The target is an ArnR1-like winged helix-turn-helix domain-containing protein from a Candidatus Bathyarchaeota archaeon.

Target sequence: MAVNKSSGNSHRGRLDIISDILEASRRKVRKTQLMYRCNLSFKQVEHYLGFLLERKLLCHVDGDPCTFKITSKGERFLQAYKSLLRLMG

Starting nanobody, numbered sequentially along the chain: QVQLQESGGGLVQAGGSLRLSCAASGRTSSLFAMGWFRQAPGKEREFVAAVLLETGRTYYADSVKGRFTISRDNAKNTVFLQMNSLKPEDTAVYYCAGREISISVDDIIARFYWGKGTQVTVSS

Predicted structure:
């Protein structure tokens, strides 16, 4: 994410974390894989998964409560967010 | 809906300074970035500067780096553009811009908002 690289500040905004999770979930992923790939604590991953499931940006797959994949709505978020970020020059 | 109101434009001699302000009102909670574009007569509108409202990260066009500084207030509803070492080439209408994204159960809202603009004129 451009926010993490150009400011010298390692703190990510919530939209950046959501984007990272959704990018990592283009193929089905498990909770522990998201923690590792997105550099998230257990508390953070629980929070964001709850939000993303509730807003239907992610869904469970294979009838497994620990496996997730991005939805078409999640893809629309990624496209919209990237488009708005590109307007920053 | 979000409304953006610019202020602080005017006439200044080359080498001088101006400070622009942009106040956002309305449903501002979903704004994630605010910034400035400018348009000189007969030219295309160009990016000047932006700040991410949550983190404070800033972005600048190459033509203004080192001379302009964007900042935000604590309430994250107002952004400022401090313009130093102004040049005649900086003469333009400066537009505040706001970027909204929100995630509801039903939809994704992604919008770009423009202010009415404020004139900055730099005389030699």
């Amino acid at each position: 994410m451009a926010v993490n690289k150009s400011s010298g500040n390692s703190h990510r905004g919530r939209l950046d974390i959501i984007s990272d999770i959704l990018e990592a979930s283009r193929r089905k992923v498990r909770k522990t894989q998201l923690m590792y790939r997105c550099n998230l604590s257990f508390k953070q991953v629980e929070h964001y998964l709850g939000f993303l499931l509730e807003r239907k940006l992610l869904c469970h797959v294979d009838g497994d409560p620990c496996t997730f994949k991005i939805t078409s709505k999640g893809e629309r978020f990624l496209q919209a967010y990237k488009s708005l970020l590109r307007l920053m020059g | 809906q979000v409304q953006l109101q610019e202020s602080g434009g005017g006439l200044v001699q080359a080498g001088g300074s101006l400070r622009l302000s942009c106040a956002a009102s309305g449903r501002t909670s979903s704004l994630f970035a605010m910034g400035w574009f400018r348009q000189a007569p007969g030219k295309e509108r160009e990016f000047v500067a932006a700040v991410l409202l949550e983190t404070g990260r800033t972005y600048y066009a190459d033509s203004v780096k080192g001379r302009f500084t964007i900042s935000r207030d604590n309430a994250k509803n107002t952004v400022f553009l401090q313009m130093n070492s102004l040049k005649p080439e900086d003469t333009a209408v400066y537009y505040c811009a706001g970027r909204e994204i929100s995630i509801s159960v039903d939809d994704i809202i992604a919008r770009f908002y423009w202010g009415k603009g404020t004139q900055v004129t730099v005389s030699s």

All structures and binding outcomes here are computed predictions, not measurements.

The first trial changes L to F at position 52 and R to G at position 99. We'd expect this variant to bind more strongly than the starting design. In CDR2, L52 lies against target M88, whereas the larger F reaches target L85. In CDR3, R99 hydrogen-bonds to the backbone of target L84 and L87, while G makes no steady contact. Removing a charge from this hydrophobic surface may help, as may the new ring, but their effects can't be separated. This variant becomes the template, the best design so far, on which further mutations are made.

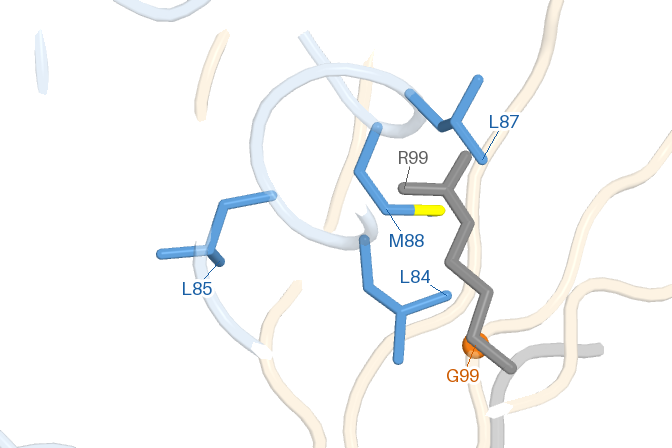
R to G at position 99 beside target L84, L85, L87 and M88, with the old side chain gray, the new one orange and target residues blue. Dashes in these pictures mark polar contacts in a single prediction; only those that persist from model to model count as bonds in the text.

Next come Y to W at position 59 and I to E at position 103. Set against the template, this variant is predicted to be a far weaker binder. Y59, in CDR2, only grazes target S6, but I103, in CDR3, nestles among target F51, R55, L57 and F77. The variant has no reliable placement on the target. A charge in that largely hydrophobic pocket is the likelier cause, though W59 may contribute.

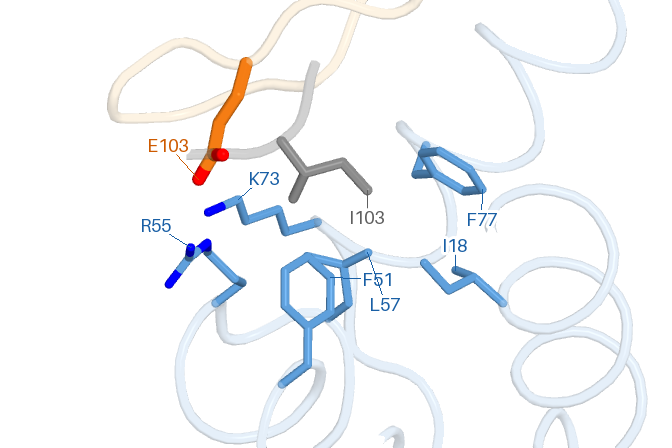
I to E at position 103, overlaid on the earlier design's pose, with target F51, R55, L57 and F77.

The mutation F to M at position 32 is tried alone, and its predicted binding is judged far worse. F32, in CDR1, rests against target L15, Y81 and L84; with M, the complex can't be modelled with confidence. Both residues are hydrophobic, so the flat, rigid shape of the ring probably matters.

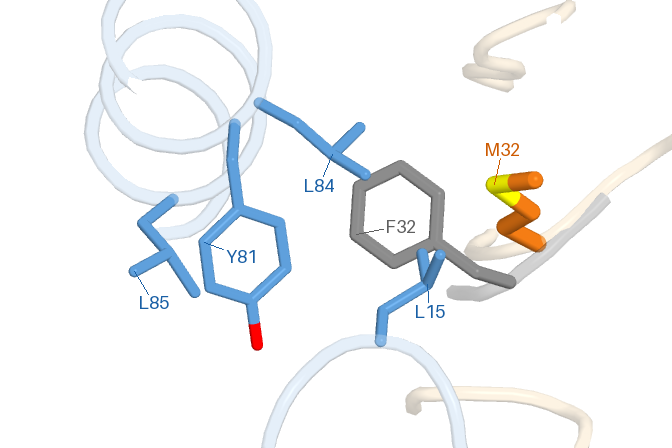
F to M at position 32, with target L15, Y81, L84 and L85.

With T to Y at position 55 and I to D at position 103, we'd expect much weaker binding than the template's. The binder's T55, in CDR2, touches target H11, and I103 occupies its hydrophobic pocket, but the variant yields no trustworthy pose. Both acidic replacements of I103 have now fared badly, suggesting a cost for burying charge there, although neither was tested alone.

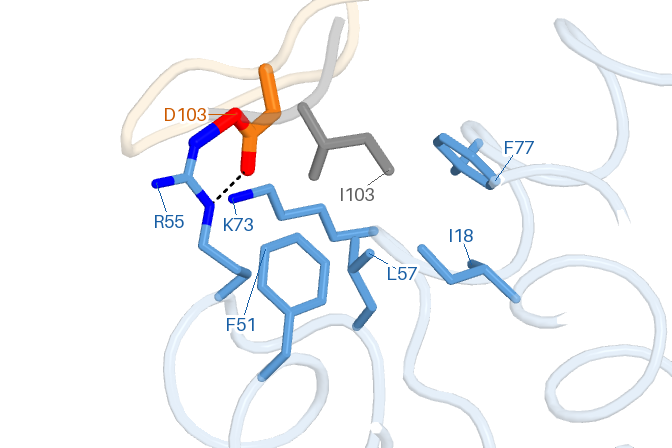
I to D at position 103, with target F51, R55, L57 and F77.

A variant with I to V at position 108 and F to I at position 112 is modelled as an equivalent binder. Both CDR3 side chains shrink. V108 keeps target K73 and F77 but gives up R76, while I112 keeps target L84 and L87 but gives up M88, which the binder's F52 picks up. Some trimming seems tolerable, and the template stays as it is.

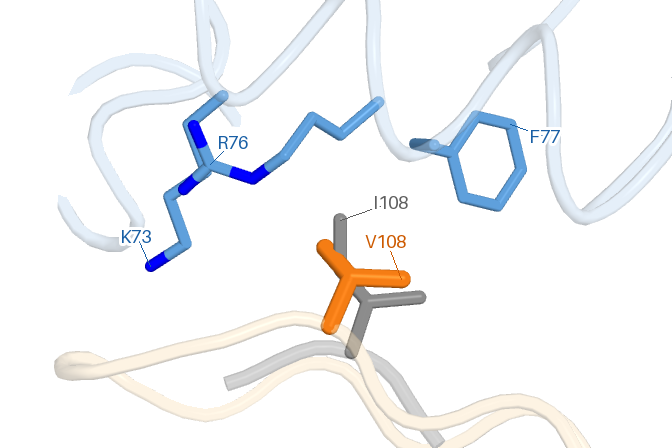
I to V at position 108, with target K73, R76 and F77.

The next trial changes G to F at position 99, and predicted binding comes out better. Where G offers no side chain, the ring lies against target L84, L87 and M88. The binder's F32, F52 and Y59 also gain contact with M88, though a few contacts elsewhere lapse. Covering this hydrophobic patch with a large nonpolar group plausibly explains the gain. F99 joins the template.

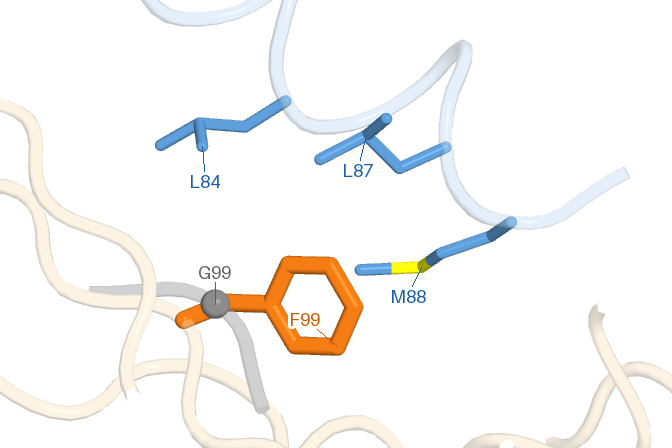
G to F at position 99, with target L84, L87 and M88.

For D to E at position 106, we'd expect binding on par with the template's. Either acid at this CDR3 position only brushes target K73. The extra length produces no salt bridge, and the template keeps D.

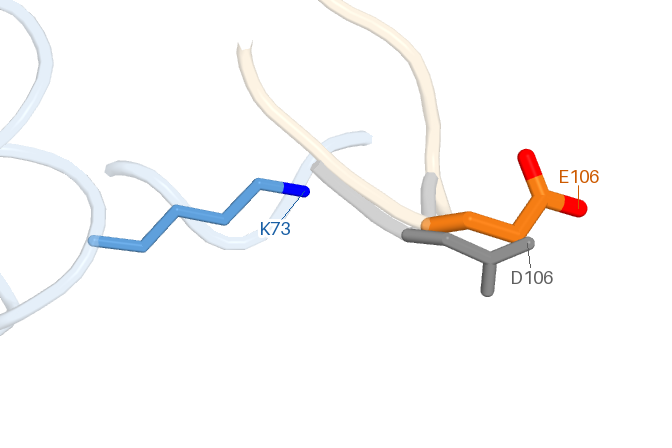
D to E at position 106, with target K73.

Changing V to L at position 105 and F to V at position 112 gives a variant predicted to bind more strongly. In CDR3, V105 contributes a backbone hydrogen bond to target K73. L keeps that bond and also reaches target E54 and R55, whose side chains have nonpolar stretches despite their charged tips. Meanwhile, F112's contact with target L87 dwindles to a light touch with V. The added reach at 105 is an appealing explanation, but it isn't isolated. Both mutations enter the template.

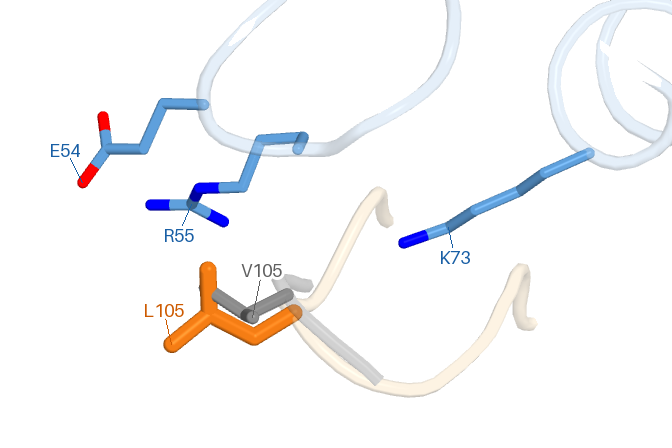
V to L at position 105, with target E54, R55 and K73.

The mutation F to R at position 99 restores the starting residue, and its predicted binding is judged worse. R hydrogen-bonds to the backbone of target L84 and still touches L87 and M88, but the ring's packing against L84 goes, as does the contact between binder F32 and target M88. A hydrogen bond apparently doesn't repay placing a charge on this patch. F stays.

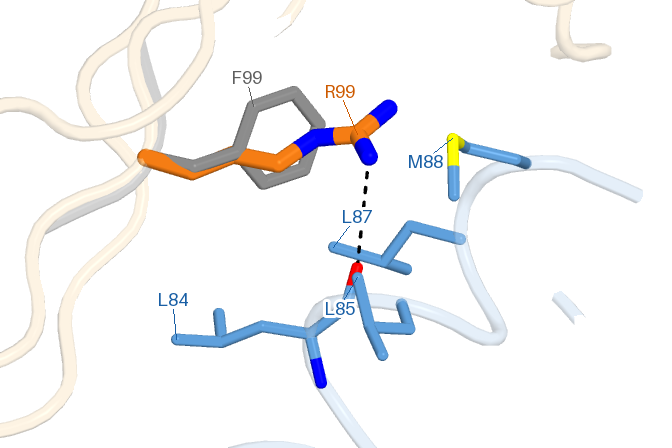
F to R at position 99, with target L84, L87 and M88.

With I to L at position 108, we'd expect binding much like the template's. The side chain trades target K73 for R76 while staying against F77. I, V and L all preserve that F77 contact, which may matter more than their exact branching. The template retains I.

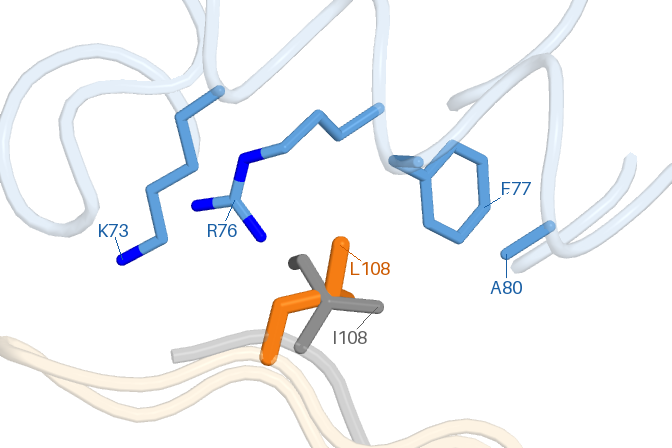
I to L at position 108, with target K73, R76 and F77.

The variant with A to M at position 110 is predicted to be a weaker binder than the template. A110, in CDR3, just skims target A80 and L84, and M presses against both. The contacts alone don't explain the loss. Perhaps the longer side chain crowds the loop; in any case, more contact need not mean a better design.

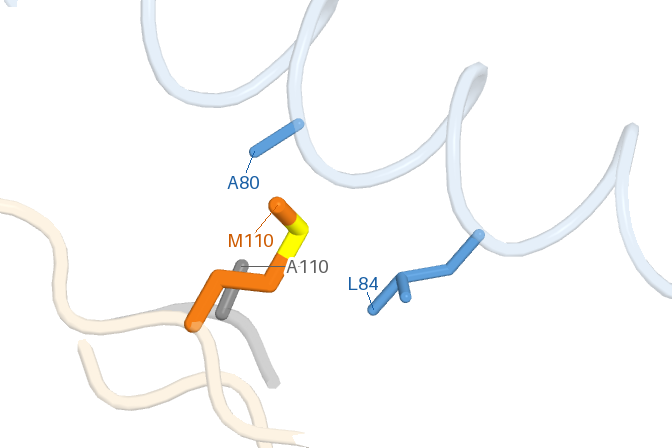
A to M at position 110, with target A80 and L84.

The pair I to L at position 101 and S to D at position 104 is judged equivalent in predicted binding. In CDR3, L101 keeps I101's contacts with target L15, F77 and Y81, losing only A80. Position 104 hydrogen-bonds to target K73 through its backbone, which D can do as well as S. The main interactions survive, and neither mutation is adopted.

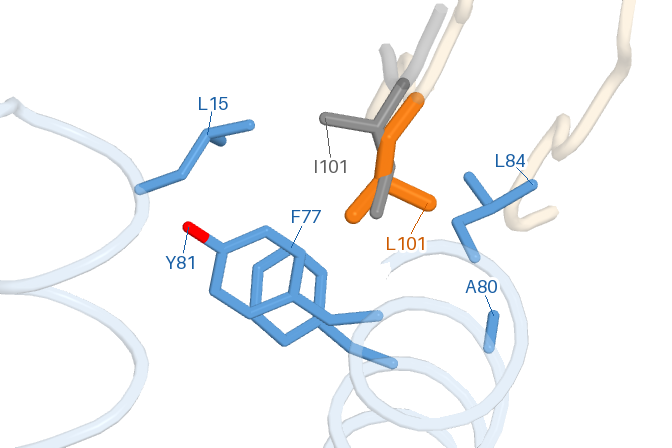
I to L at position 101, with target L15, F77, A80 and Y81.

For F to Q at position 32 together with A to S at position 110, we'd expect weaker binding. F32 spans target L15, Y81, L84 and M88, whereas polar Q retains only L15. S110, like A, hardly meets the target. The lost ring is the likelier cause, given the earlier result with M at 32, though S110 may share the blame.

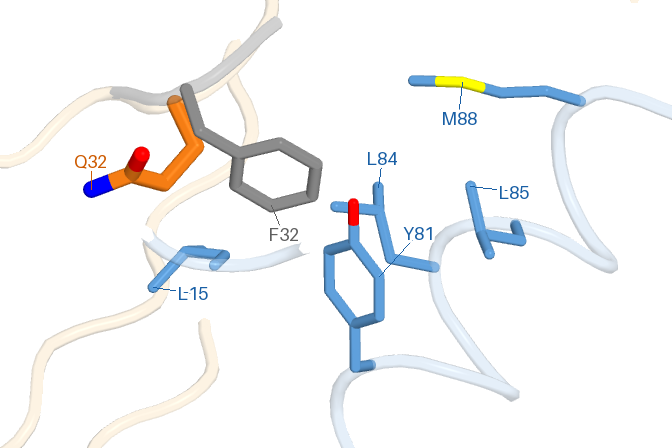
F to Q at position 32, with target L15, Y81, L84 and M88.

A variant with Y to I at position 59 and S to D at position 104 is predicted to match the template. Y and I each make only glancing contact with target M88, and D104 again preserves the backbone bond to target K73. Neither side chain seems to do much at the interface, so the template is unchanged.

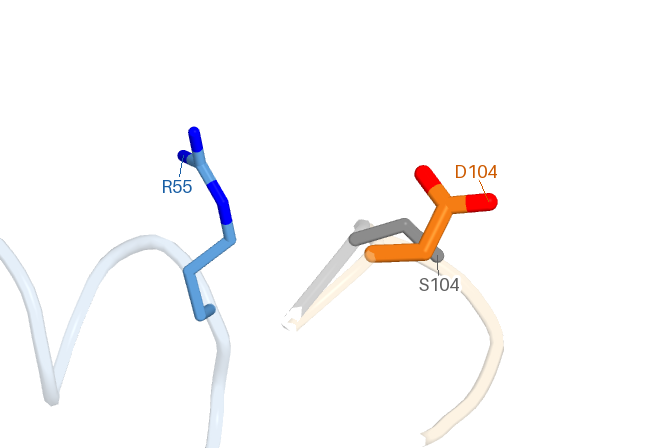
S to D at position 104, with target R55.

The mutation Y to G at position 59 is judged equivalent in predicted binding. The faint contact with target M88 gives way to an equally faint one with target A2. Removing the whole side chain at no apparent cost is good evidence that it contributes little, though the template keeps Y.

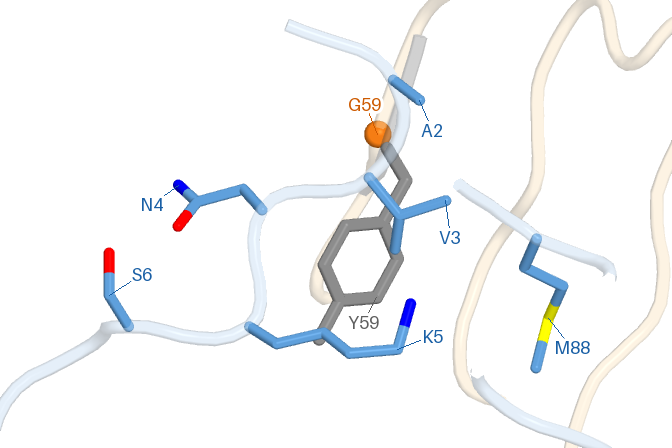
Y to G at position 59, with target residues A2 through S6 and M88.

With Y to F at position 59 and S to L at position 104, we'd expect binding level with the template's. F59 skims target M88 as Y does, and L104 maintains the bond to target K73. Polar, acidic and hydrophobic residues have all served at 104, as fits an interaction made by the backbone. Neither mutation is kept.

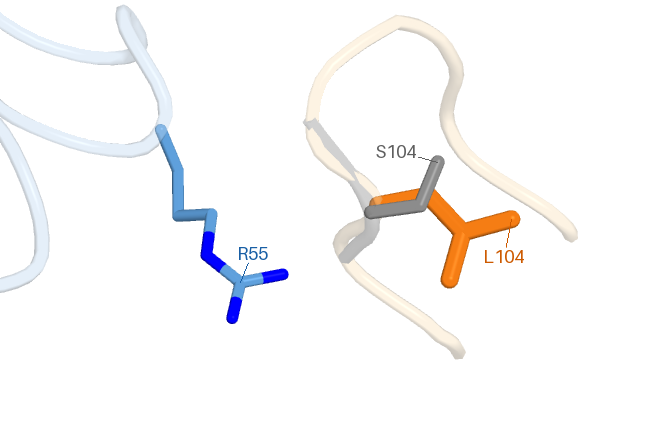
S to L at position 104, with target R55.

Changing F to I at position 32 and R to H at position 57 gives a weaker predicted binder. I32 still meets target L15, Y81 and L84 but misses M88. In CDR2, the binder's R57 forms a salt bridge with target D16, which H exchanges for a hydrogen bond to the backbone of target H11. A new salt bridge between binder D107 and target R76 apparently doesn't compensate. Either mutation could be responsible.

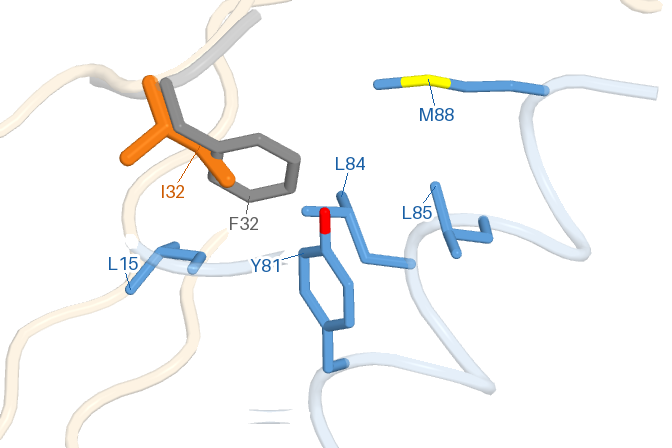
F to I at position 32, with target L15, Y81, L84 and M88.

For F to K at position 99, predicted binding is judged worse. K touches target L84 and hydrogen-bonds to its backbone, but loses the ring's contacts with L87 and M88. The binder's F32 also loses target M88, and its F37 loses target L87. As with R, a flexible, charged side chain seems a poor substitute for a ring on this hydrophobic surface.

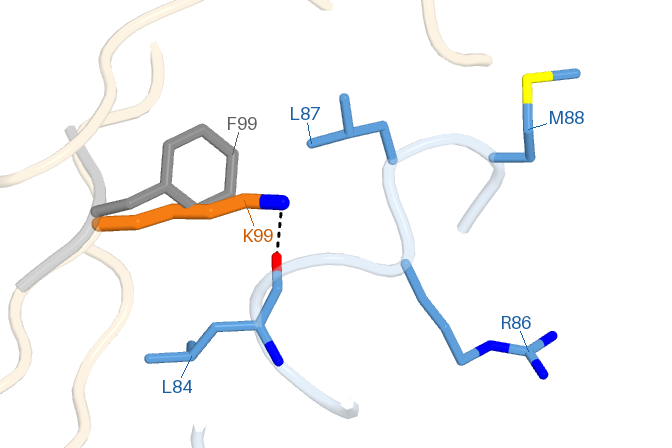
F to K at position 99, with target L84, L87 and M88.

With Y to L at position 59 and D to W at position 106, we'd expect binding comparable to the template's. L59 sits more firmly against target M88 than Y does, while W106, for all its bulk, only grazes target K73 and R76. Both positions appear peripheral, and the template stands.

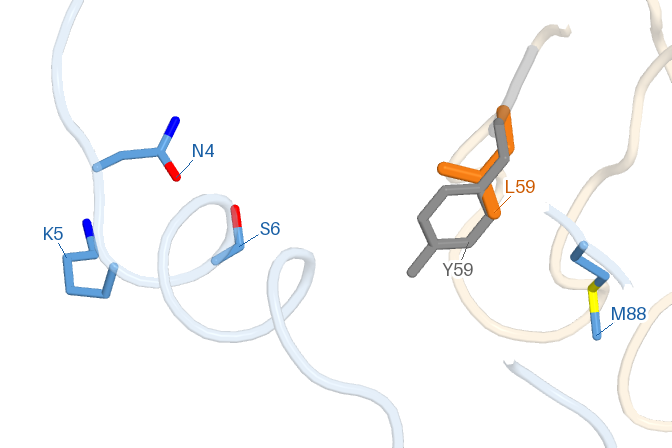
Y to L at position 59, with target N4, K5, S6 and M88.

The best design overall is the template from the eighth trial. Relative to the start, it carries L to F at position 52, R to F at position 99, V to L at position 105 and F to V at position 112. It is predicted to bind far better, with a confidently modelled interface.

Final sequence: QVQLQESGGGLVQAGGSLRLSCAASGRTSSLFAMGWFRQAPGKEREFVAAVFLETGRTYYADSVKGRFTISRDNAKNTVFLQMNSLKPEDTAVYYCAGFEISISLDDIIARVYWGKGTQVTVSS

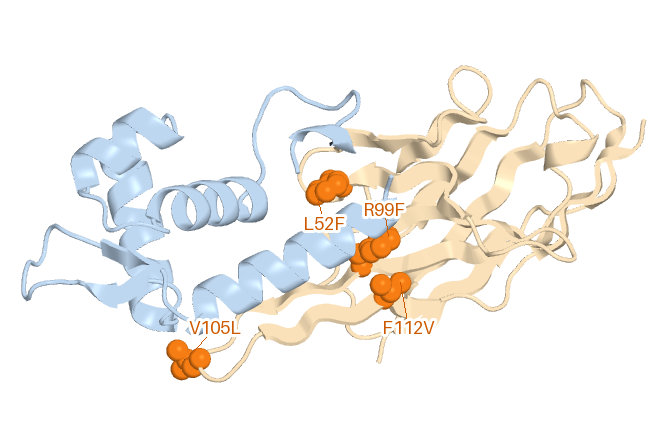
The final complex, with the target pale blue, the binder pale orange and side chains that differ from the start shown as orange spheres.

The predictions favor a binder that covers this target's hydrophobic helical surface with well-fitted nonpolar side chains. The clearest preferences are for F at binder position 32, against target L15, Y81, L84 and M88, and F at 99, against target L84, L87 and M88. The binder's F52 and framework residues F37 and F47 extend that cover. Along CDR3, the favored designs have I or L at 101 and an aliphatic residue at 108, both against target F77, and I at 103 in the pocket of target F51, R55, L57 and F77. L at 105 reaches target E54 and R55, although its benefit, like that of F52, is seen only alongside another mutation.

The best design also keeps backbone hydrogen bonds from binder positions 103 to 105 to target R55 and K73, and a salt bridge from binder R57 to target D16. Binder positions 59, 104 and 106 accept varied side chains, and 112 can be a smaller hydrophobic residue. The predictions argue against losing the ring at 32, putting a positive charge at 99, enlarging A110 to M and, on the evidence of paired mutations, placing an acid at 103.